# A nanobody against a YwbE family protein

Target, a YwbE family protein: MDGRHRKEIQPGMAVAIVLKKDQRTGRRTEGIVRDLLTKAPYHSRGIKVRLEDGQVGRVQASAEAGPETAEPAGEPGTENR

Starting nanobody (VHH): QVQLVESGGALVQPGGSLRLSCAASGFISSILNMRWYRQAPGKEREWVAGILISDGYTSYEDSVEGRFTISRDDARNTVYLQMNSLKPEDTAVYYCAALVRLGPGVFYTYWGQGTQVTVSS

Computed backbone of the complex, before any changes:
Amino acid sequence: MDGRHRKEIQPGMAVAIVLKKDQRTGRRTEGIVRDLLTKAPYHSRGIKVRLEDGQVGRVQASAEAGPETAEPAGEPGTENR
Amino acid sequence: QVQLVESGGALVQPGGSLRLSCAASGFISSILNMRWYRQAPGKEREWVAGILISDGYTSYEDSVEGRFTISRDDARNTVYLQMNSLKPEDTAVYYCAALVRLGPGVFYTYWGQGTQVTVSS
């Protein structure tokens, strides 16, 4: 997930965003999505979201640690089989 | 750690209904939200519905909104997906996921094993 496609992002997801003040450095801020502000299905710089703490920025990546650090029971494998 | 066990998947005819369950156990006090995903043969896994634990806020993918309802039983630490008006395109393995906060800025997702739903005449 690279944060550019609206359908890959949903409320409750933990994400890494770039705040407007951090665009020059690329520093990432992590939090939980409350709502999606970009209405288009795609944005080349990332979908803009509001986090539950009120911060706004463009999604760059998932911040959820997942299959690589724990064994998910019953998962059928990777995406795009 | 958190364990998730899905159940309730079955073969049903188009127009039918099913109720999926996801029982959570382990260190459940840190669960922030629970979500349902599905993966059809030859397709990428996709988000279906989610529920925030803090206030019960629910959200749905467009193709299931109005047909599927996510709900939670706090006493049993169980989340349900009521699926009505099922269509062949709903055929998939359905996965439960729980987002857990392990520390400041540290979020981890636990997954269940999946339950098969098949909608076919």

The site spans target strands carrying Gly12, Met13, Ala14, Ile32 and Arg34, and target loops carrying Gln10, Pro11, Glu52 and Ala63 through Pro67. The nanobody meets it with three binding loops, CDR1 to CDR3, and part of its framework. Numbering runs sequentially along each chain and follows no antibody scheme.

All structures and changes in binding here are computed, not measured. Each variant edits the binder and is compared with the incumbent, the best design so far.

## CDR1 and the strand at target Gly12

Should Asn33Gln be considered a gain-of-binding variant?

Prediction: No, it is neutral. The binder's Asn33 rests against target Gly12 and hydrogen-bonds to its backbone. The longer glutamine still touches that glycine but bonds to the backbone of target Pro11. The pose shifts, parting binder Leu99 from target Ile32 and binder Trp111 from target Pro72. One backbone bond may simply substitute for the other. Asn33 stays.

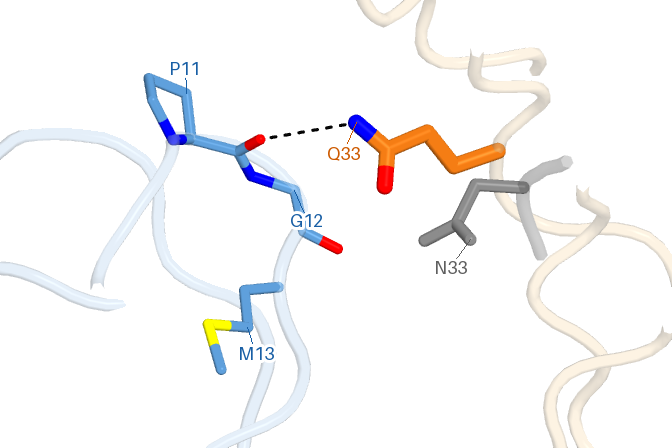
Asn33Gln beside target Pro11, Gly12 and Met13, with the old side chain gray, the new one orange and target residues blue. The close-ups each come from a single predicted structure, whose polar contacts are dashed; the text counts only contacts that most of the models share.

Does Arg35Met strengthen the binder's hold on the target?

Prediction: No, modelled binding stays roughly where it was. Binder Arg35 forms a salt bridge with target Glu64 and a hydrogen bond to the backbone of target Gly12. Methionine makes no lasting contact, while a shift in pose brings binder Phe107 against target Ala63. The arginine's bonds may do little more than repay the cost of shedding water. The edit is not kept.

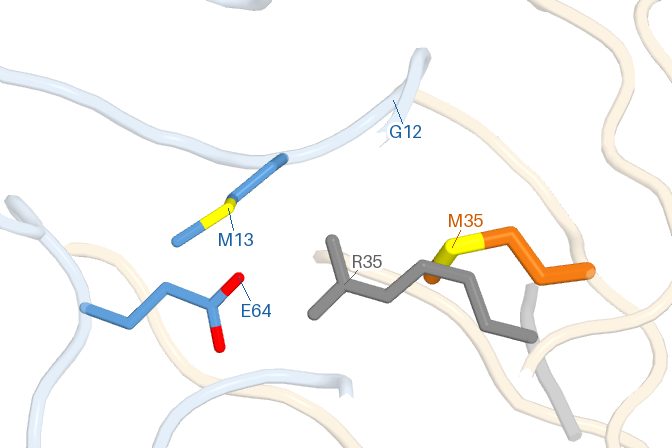
Arg35Met with target Gly12, Met13 and Glu64.

## The rim of the interface

What is the net effect on binding of Gly105Lys, in CDR3?

Prediction: Essentially none. The glycine only grazes target Glu30, and so does the lysine, which forms no salt bridge despite the opposite charges. The pose shifts, moving binder Trp111 from target Pro72 to target Ala70. The incumbent stands.

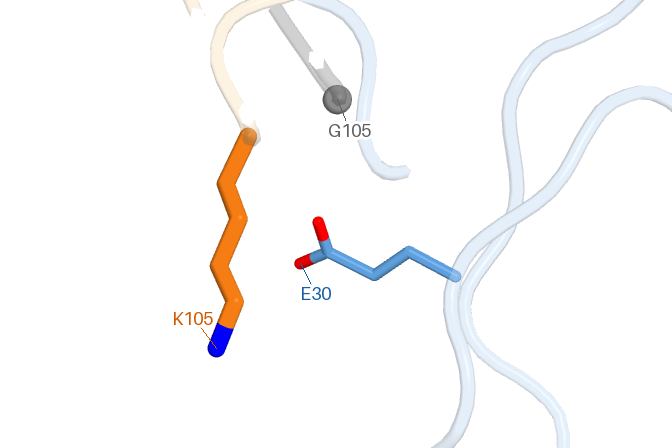
Gly105Lys with target Glu30.

Does Tyr108Phe, also in CDR3, help or harm binding?

Prediction: Neither, really. Tyrosine lies across target Ala65, Gly66 and Ala70. Without its hydroxyl the ring loses only the last of these, and binder Trp111 leaves target Pro72. The hydroxyl appears dispensable, but the incumbent keeps it.

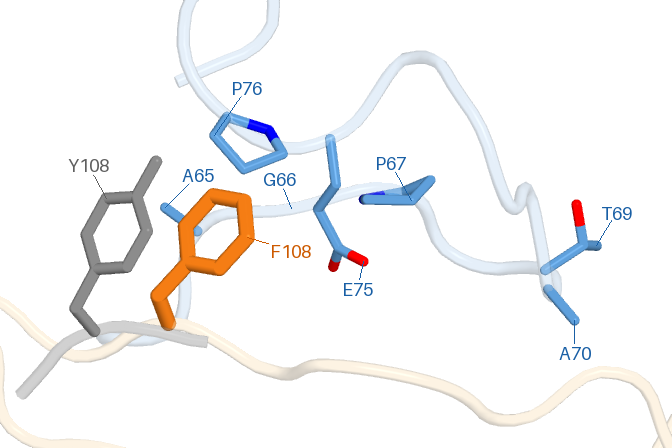
Tyr108Phe with target residues including Ala65, Gly66, Pro67 and Ala70.

Does Ser59Leu, in CDR2, make the binder less effective?

Prediction: No, it is expected to bind about equally well. Serine and leucine both sit against target Pro11, so the extra hydrocarbon finds no new partner. The pose moves, drawing binder Leu99 off target Ile32 and binder Trp111 off target Pro72. Ser59 stays.

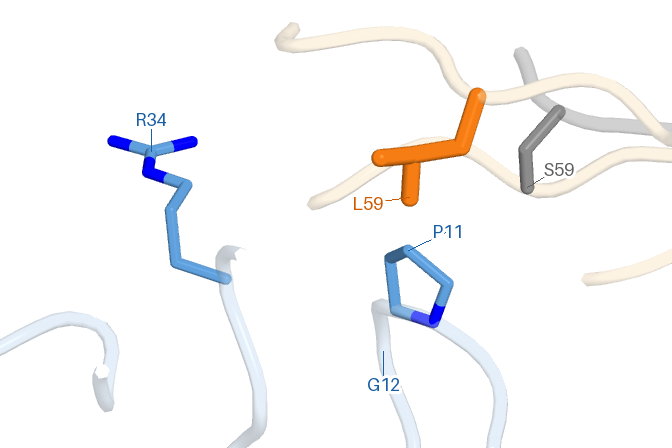
Ser59Leu with target Pro11, Gly12 and Arg34.

## Around target Ala14, Ile32 and Glu64

After Arg35Leu and Tyr108Lys together, does binding go down?

Prediction: Yes, it goes down, and the pair is dropped. The edits remove the salt bridge to target Glu64 and the ring lying over target Ala65 and Gly66. The variant cannot be placed reliably, so its contacts are unknown. Since methionine is tolerated at binder position 35, losing the ring is a plausible cause, but neither edit is tested alone.

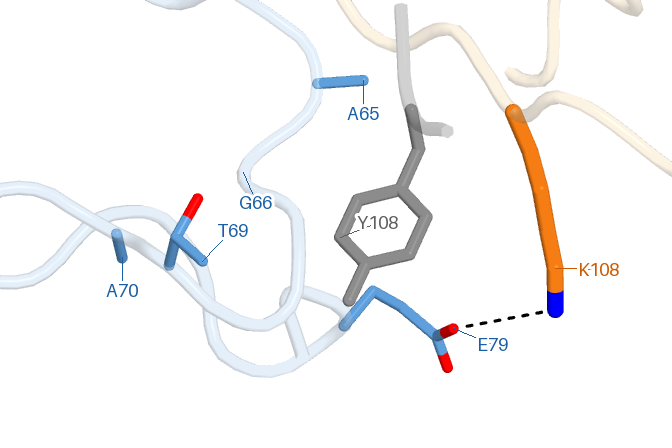
Tyr108Lys with target residues including Ala65, Gly66 and Ala70.

Does pairing Leu32Ile with Arg35Asp, both in CDR1, give a gain of binding?

Prediction: No, it gives a large loss. In the incumbent, binder Leu32 touches target Ile32 and binder Arg35 pairs with target Glu64. Aspartate would put a negative charge near that glutamate, which could cost more than merely removing the salt bridge. No dependable pose is available to confirm this, and isoleucine's different branching may contribute. Neither edit is kept.

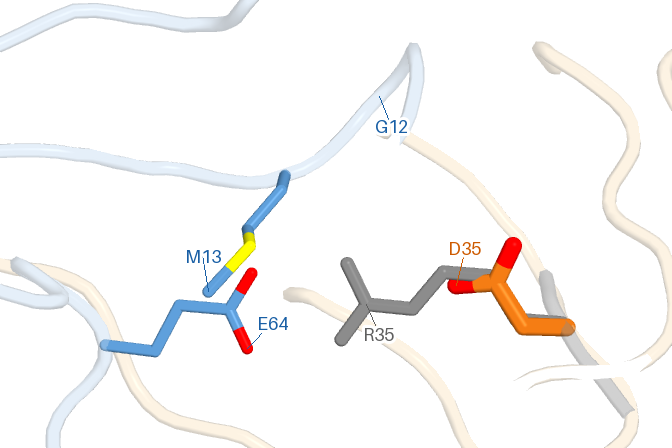
Arg35Asp, laid onto the incumbent's pose, with target Gly12, Met13 and Glu64.

Do the CDR3 edits Leu99His and Thr109Arg strengthen the binder's hold?

Prediction: No, computed binding is far weaker. Binder Leu99 nestles among target Ala14, Ile32 and Glu64. Binder Thr109 hydrogen-bonds to that glutamate and pairs backbone to backbone with target Ala65. A polar ring and a long charged chain may fit these close quarters poorly, though the new arrangement is uncertain and their effects cannot be separated. Both are set aside.

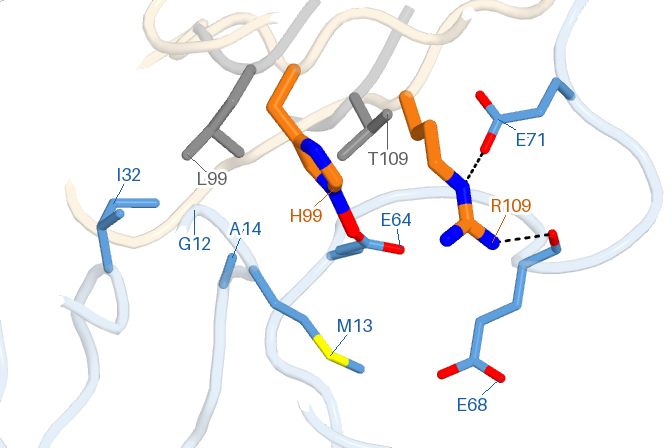
Leu99His and Thr109Arg with target residues including Ala14, Ile32 and Glu64.

What is the net effect of Leu99Tyr alone?

Prediction: A net loss in binding. No trustworthy pose emerges, but the patch formed by target Ala14, Ile32 and Glu64 probably suits leucine's compact, nonpolar shape better than a broad ring tipped with a hydroxyl. Leu99 stays.

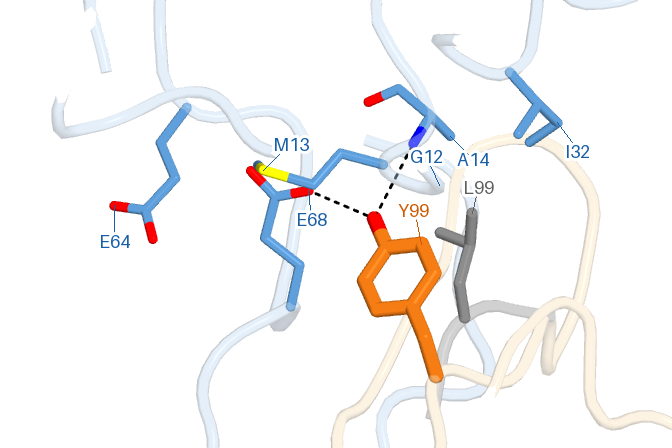
Leu99Tyr with target residues including Ala14, Ile32 and Glu64.

Does Leu32Lys help or harm binding?

Prediction: It helps, and this variant becomes the incumbent. Like leucine, lysine leans on target Ile32, presumably through its hydrocarbon stem while the charged tip stays in water. Elsewhere, binder Phe107 gains target Ala63 and binder Trp111 loses target Pro72. No new salt bridge appears, and these small changes do not clearly explain the gain.

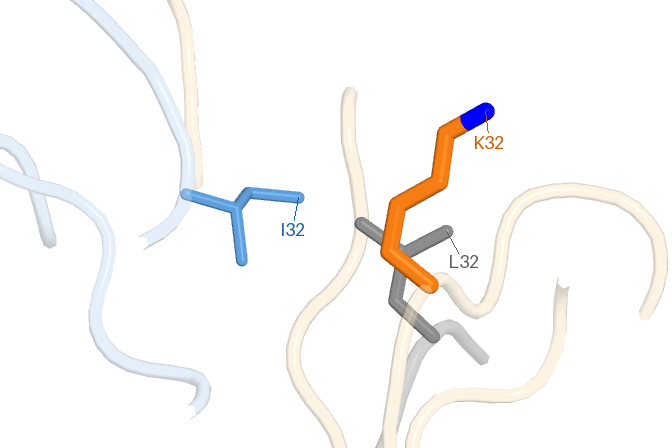
The binder's Leu32Lys edit with target Ile32.

## CDR2 and CDR3 across the target strands

Does Ser54Asn, in CDR2, leave the binder less effective?

Prediction: No, it is about as effective in the model. Serine and asparagine each only brush target Glu52, so exchanging these small polar side chains alters little. The edit is not carried forward.

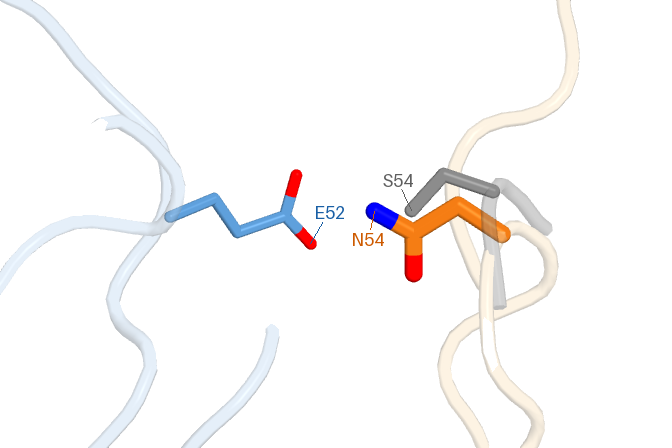
Ser54Asn with target Glu52.

With Leu99His as the only edit, does binding fall?

Prediction: Yes, it falls sharply, and the incumbent stands. The binder no longer has a well-defined position on the target. Histidine's polar nitrogens may be poorly satisfied against target Ala14 and Ile32, where leucine offers pure hydrocarbon. The larger tyrosine costs less, albeit in the previous incumbent, so bulk is unlikely to be the whole explanation.

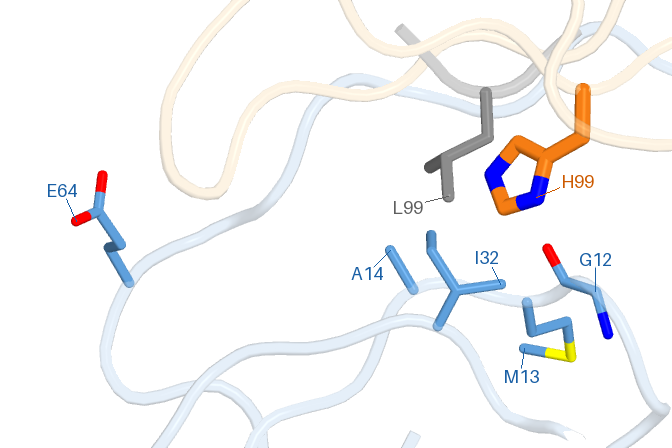
Leu99His with target Gly12, Met13, Ala14, Ile32 and Glu64.

Should Ser59Asp with Phe107Tyr count as a gain-of-binding variant?

Prediction: No, it loses binding and is dropped. Aspartate keeps serine's contact with target Pro11. In CDR3, tyrosine keeps phenylalanine's contacts with target Ala14 and Ile32 and its backbone bond to target Ala65, but loses target Ala63. Both edits add polarity beside nonpolar surface, so either could be responsible.

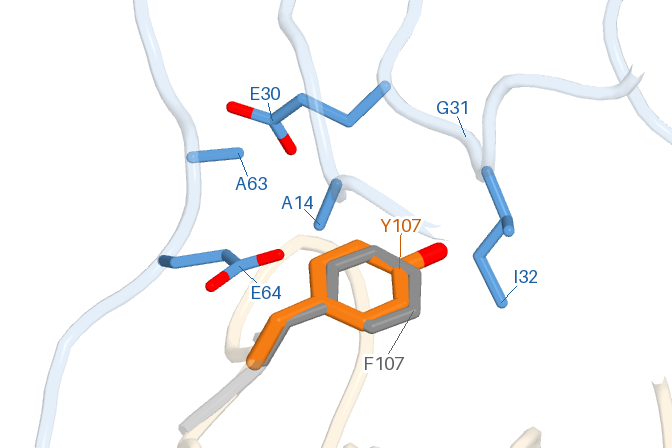
Phe107Tyr with target residues including Ala14, Ile32 and Ala63.

Do Phe107Gly and Thr109Trp together tighten the binder's grip?

Prediction: No, the modelled grip is much weaker. Glycine removes the ring covering target Ala14 and Ile32, and tryptophan replaces the small hydroxyl-bearing partner of target Glu64. Both positions also make backbone bonds to target Ala65, which added flexibility or bulk could disturb. The pose is too uncertain to tell, and neither edit is kept.

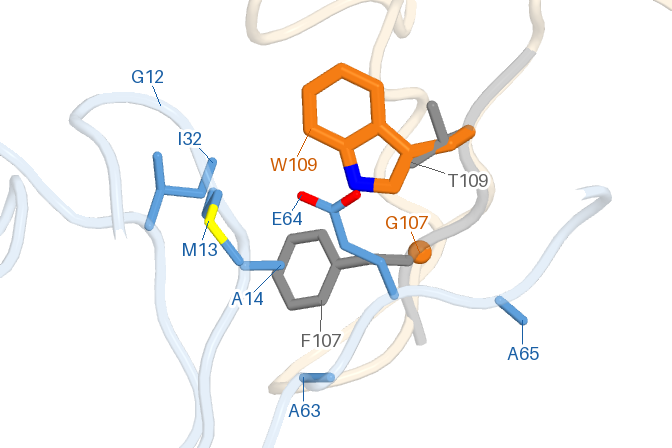
Phe107Gly and Thr109Trp, laid onto the incumbent's pose, with target residues including Ala14, Ile32, Glu64 and Ala65.

What is the net effect of Tyr57His, in CDR2?

Prediction: No appreciable change in binding. Both rings lie against target Arg34, suggesting that either flat side chain can serve beside this arginine. The incumbent retains Tyr57.

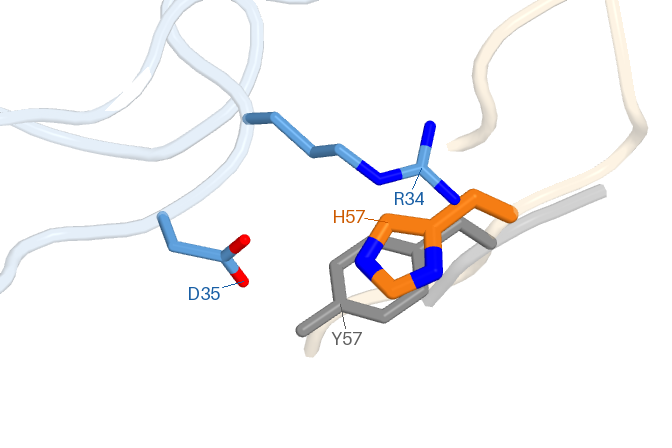
Tyr57His with target Arg34 and Asp35.

## Where CDR1 and CDR3 meet the target

Does combining Arg35Ile with Leu99Phe help or harm binding?

Prediction: It harms binding greatly, and the pair is discarded. Isoleucine cannot reproduce the arginine's bonds to target Gly12 and Glu64, and phenylalanine brings a rigid ring to leucine's place by target Ala14 and Ile32. The result agrees with the other rings tried at binder position 99, but with paired edits and no reliable pose the cause remains open.

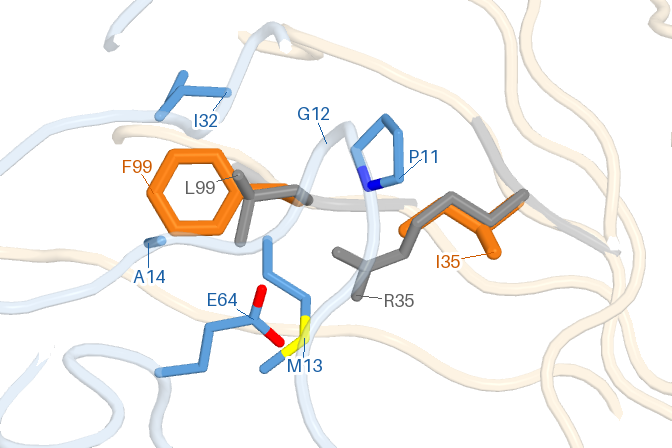
Arg35Ile and Leu99Phe, laid onto the incumbent's pose, with target residues including Gly12, Ala14, Ile32 and Glu64.

Does Asn33Ser render the binder less effective?

Prediction: No, it is expected to bind far better, and Ser33 joins Lys32 in the incumbent. Serine preserves asparagine's contact with target Gly12 and the hydrogen bond to its backbone. Binder Arg35 trades its own bond to that backbone for close contact with target Gly12 and Met13, and binder Leu52 reaches target Arg34. The shorter side chain may let the surfaces settle together in a way that neither asparagine nor glutamine allows.

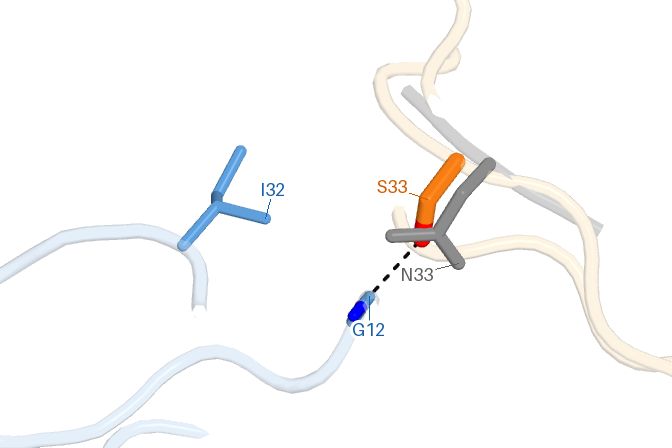
Asn33Ser with target Gly12 and Ile32.

After Met34Val in CDR1 and Arg101Leu in CDR3, does binding go down?

Prediction: No, it goes up, and both edits enter the incumbent. Neither position touches the target consistently, before or after. Binder Phe107 exchanges target Ala63 for target Glu64, and binder Asp55 comes near the like-charged target Glu52. These contacts do not account for the gain. An effect on loop shape is possible, from either edit or both.

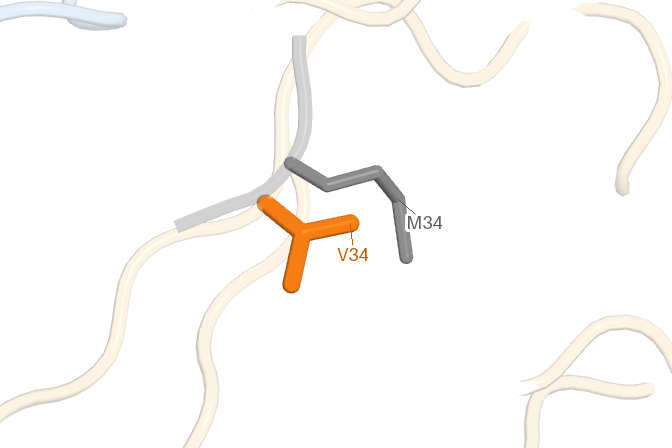
Met34Val, with no target residue close enough to be drawn.

Is Leu99His with Tyr108Ile a gain-of-binding variant?

Prediction: No, it loses heavily and is not kept. The edits replace the leucine beside target Ala14, Ile32 and Glu64 and the ring spanning target Ala65, Gly66 and Pro67, leaving the pose unresolved. Leu99His alone brings a large predicted loss and could suffice here, so the effect of Tyr108Ile is unknown.

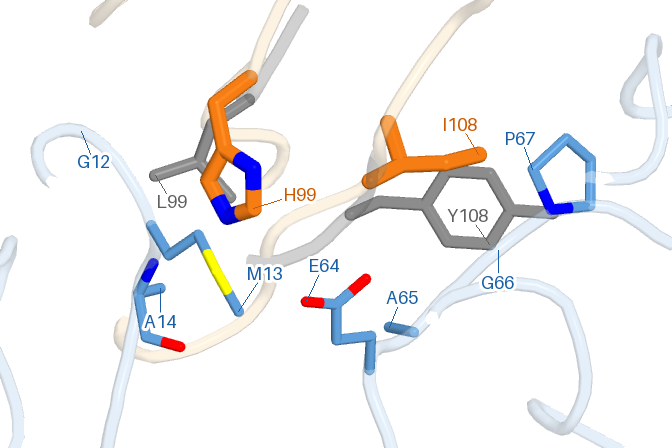
Leu99His and Tyr108Ile with target residues including Ala14 and Glu64 through Pro67.

## The interface as a whole

The best design carries Leu32Lys, Asn33Ser, Met34Val and Arg101Leu. It is predicted to bind far better than the start, and its interface is modelled with confidence.

Its sequence: QVQLVESGGALVQPGGSLRLSCAASGFISSIKSVRWYRQAPGKEREWVAGILISDGYTSYEDSVEGRFTISRDDARNTVYLQMNSLKPEDTAVYYCAALVLLGPGVFYTYWGQGTQVTVSS

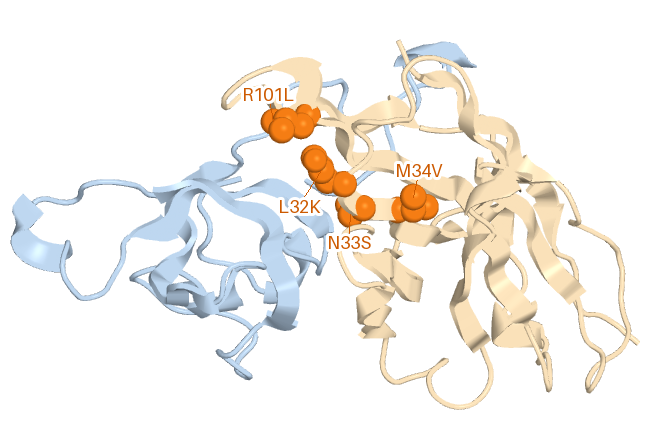
The whole final complex, with the target pale blue, the binder pale orange and side chains that differ from the start as orange spheres.

The predictions favor nonpolar cover for target Ala14 and Ile32, supplied by binder Leu99 and Phe107. Leucine outperforms both histidine and tyrosine at position 99. Alongside, they favor retaining an aromatic residue at binder position 108, over target Ala65 to Pro67, and the small Thr109, which hydrogen-bonds to target Glu64. Losses at positions 107 to 109 come only from paired edits, so those preferences are less certain.

In CDR1, they favor a small hydrogen-bonding serine at position 33, facing the backbone of target Gly12, and lysine over leucine at position 32. Val34 and Leu101 are supported only as a pair. Binder positions 54, 57, 59 and 105 each accept a substitution with little predicted change, and even Arg35 can give way to methionine.

The predictions argue most clearly against a ring at binder position 99. More tentatively, they argue against a negative charge facing target Glu64, bulk at binder position 109, removing the rings at 107 or 108, and added polarity against target Pro11, Ala14 and Ile32.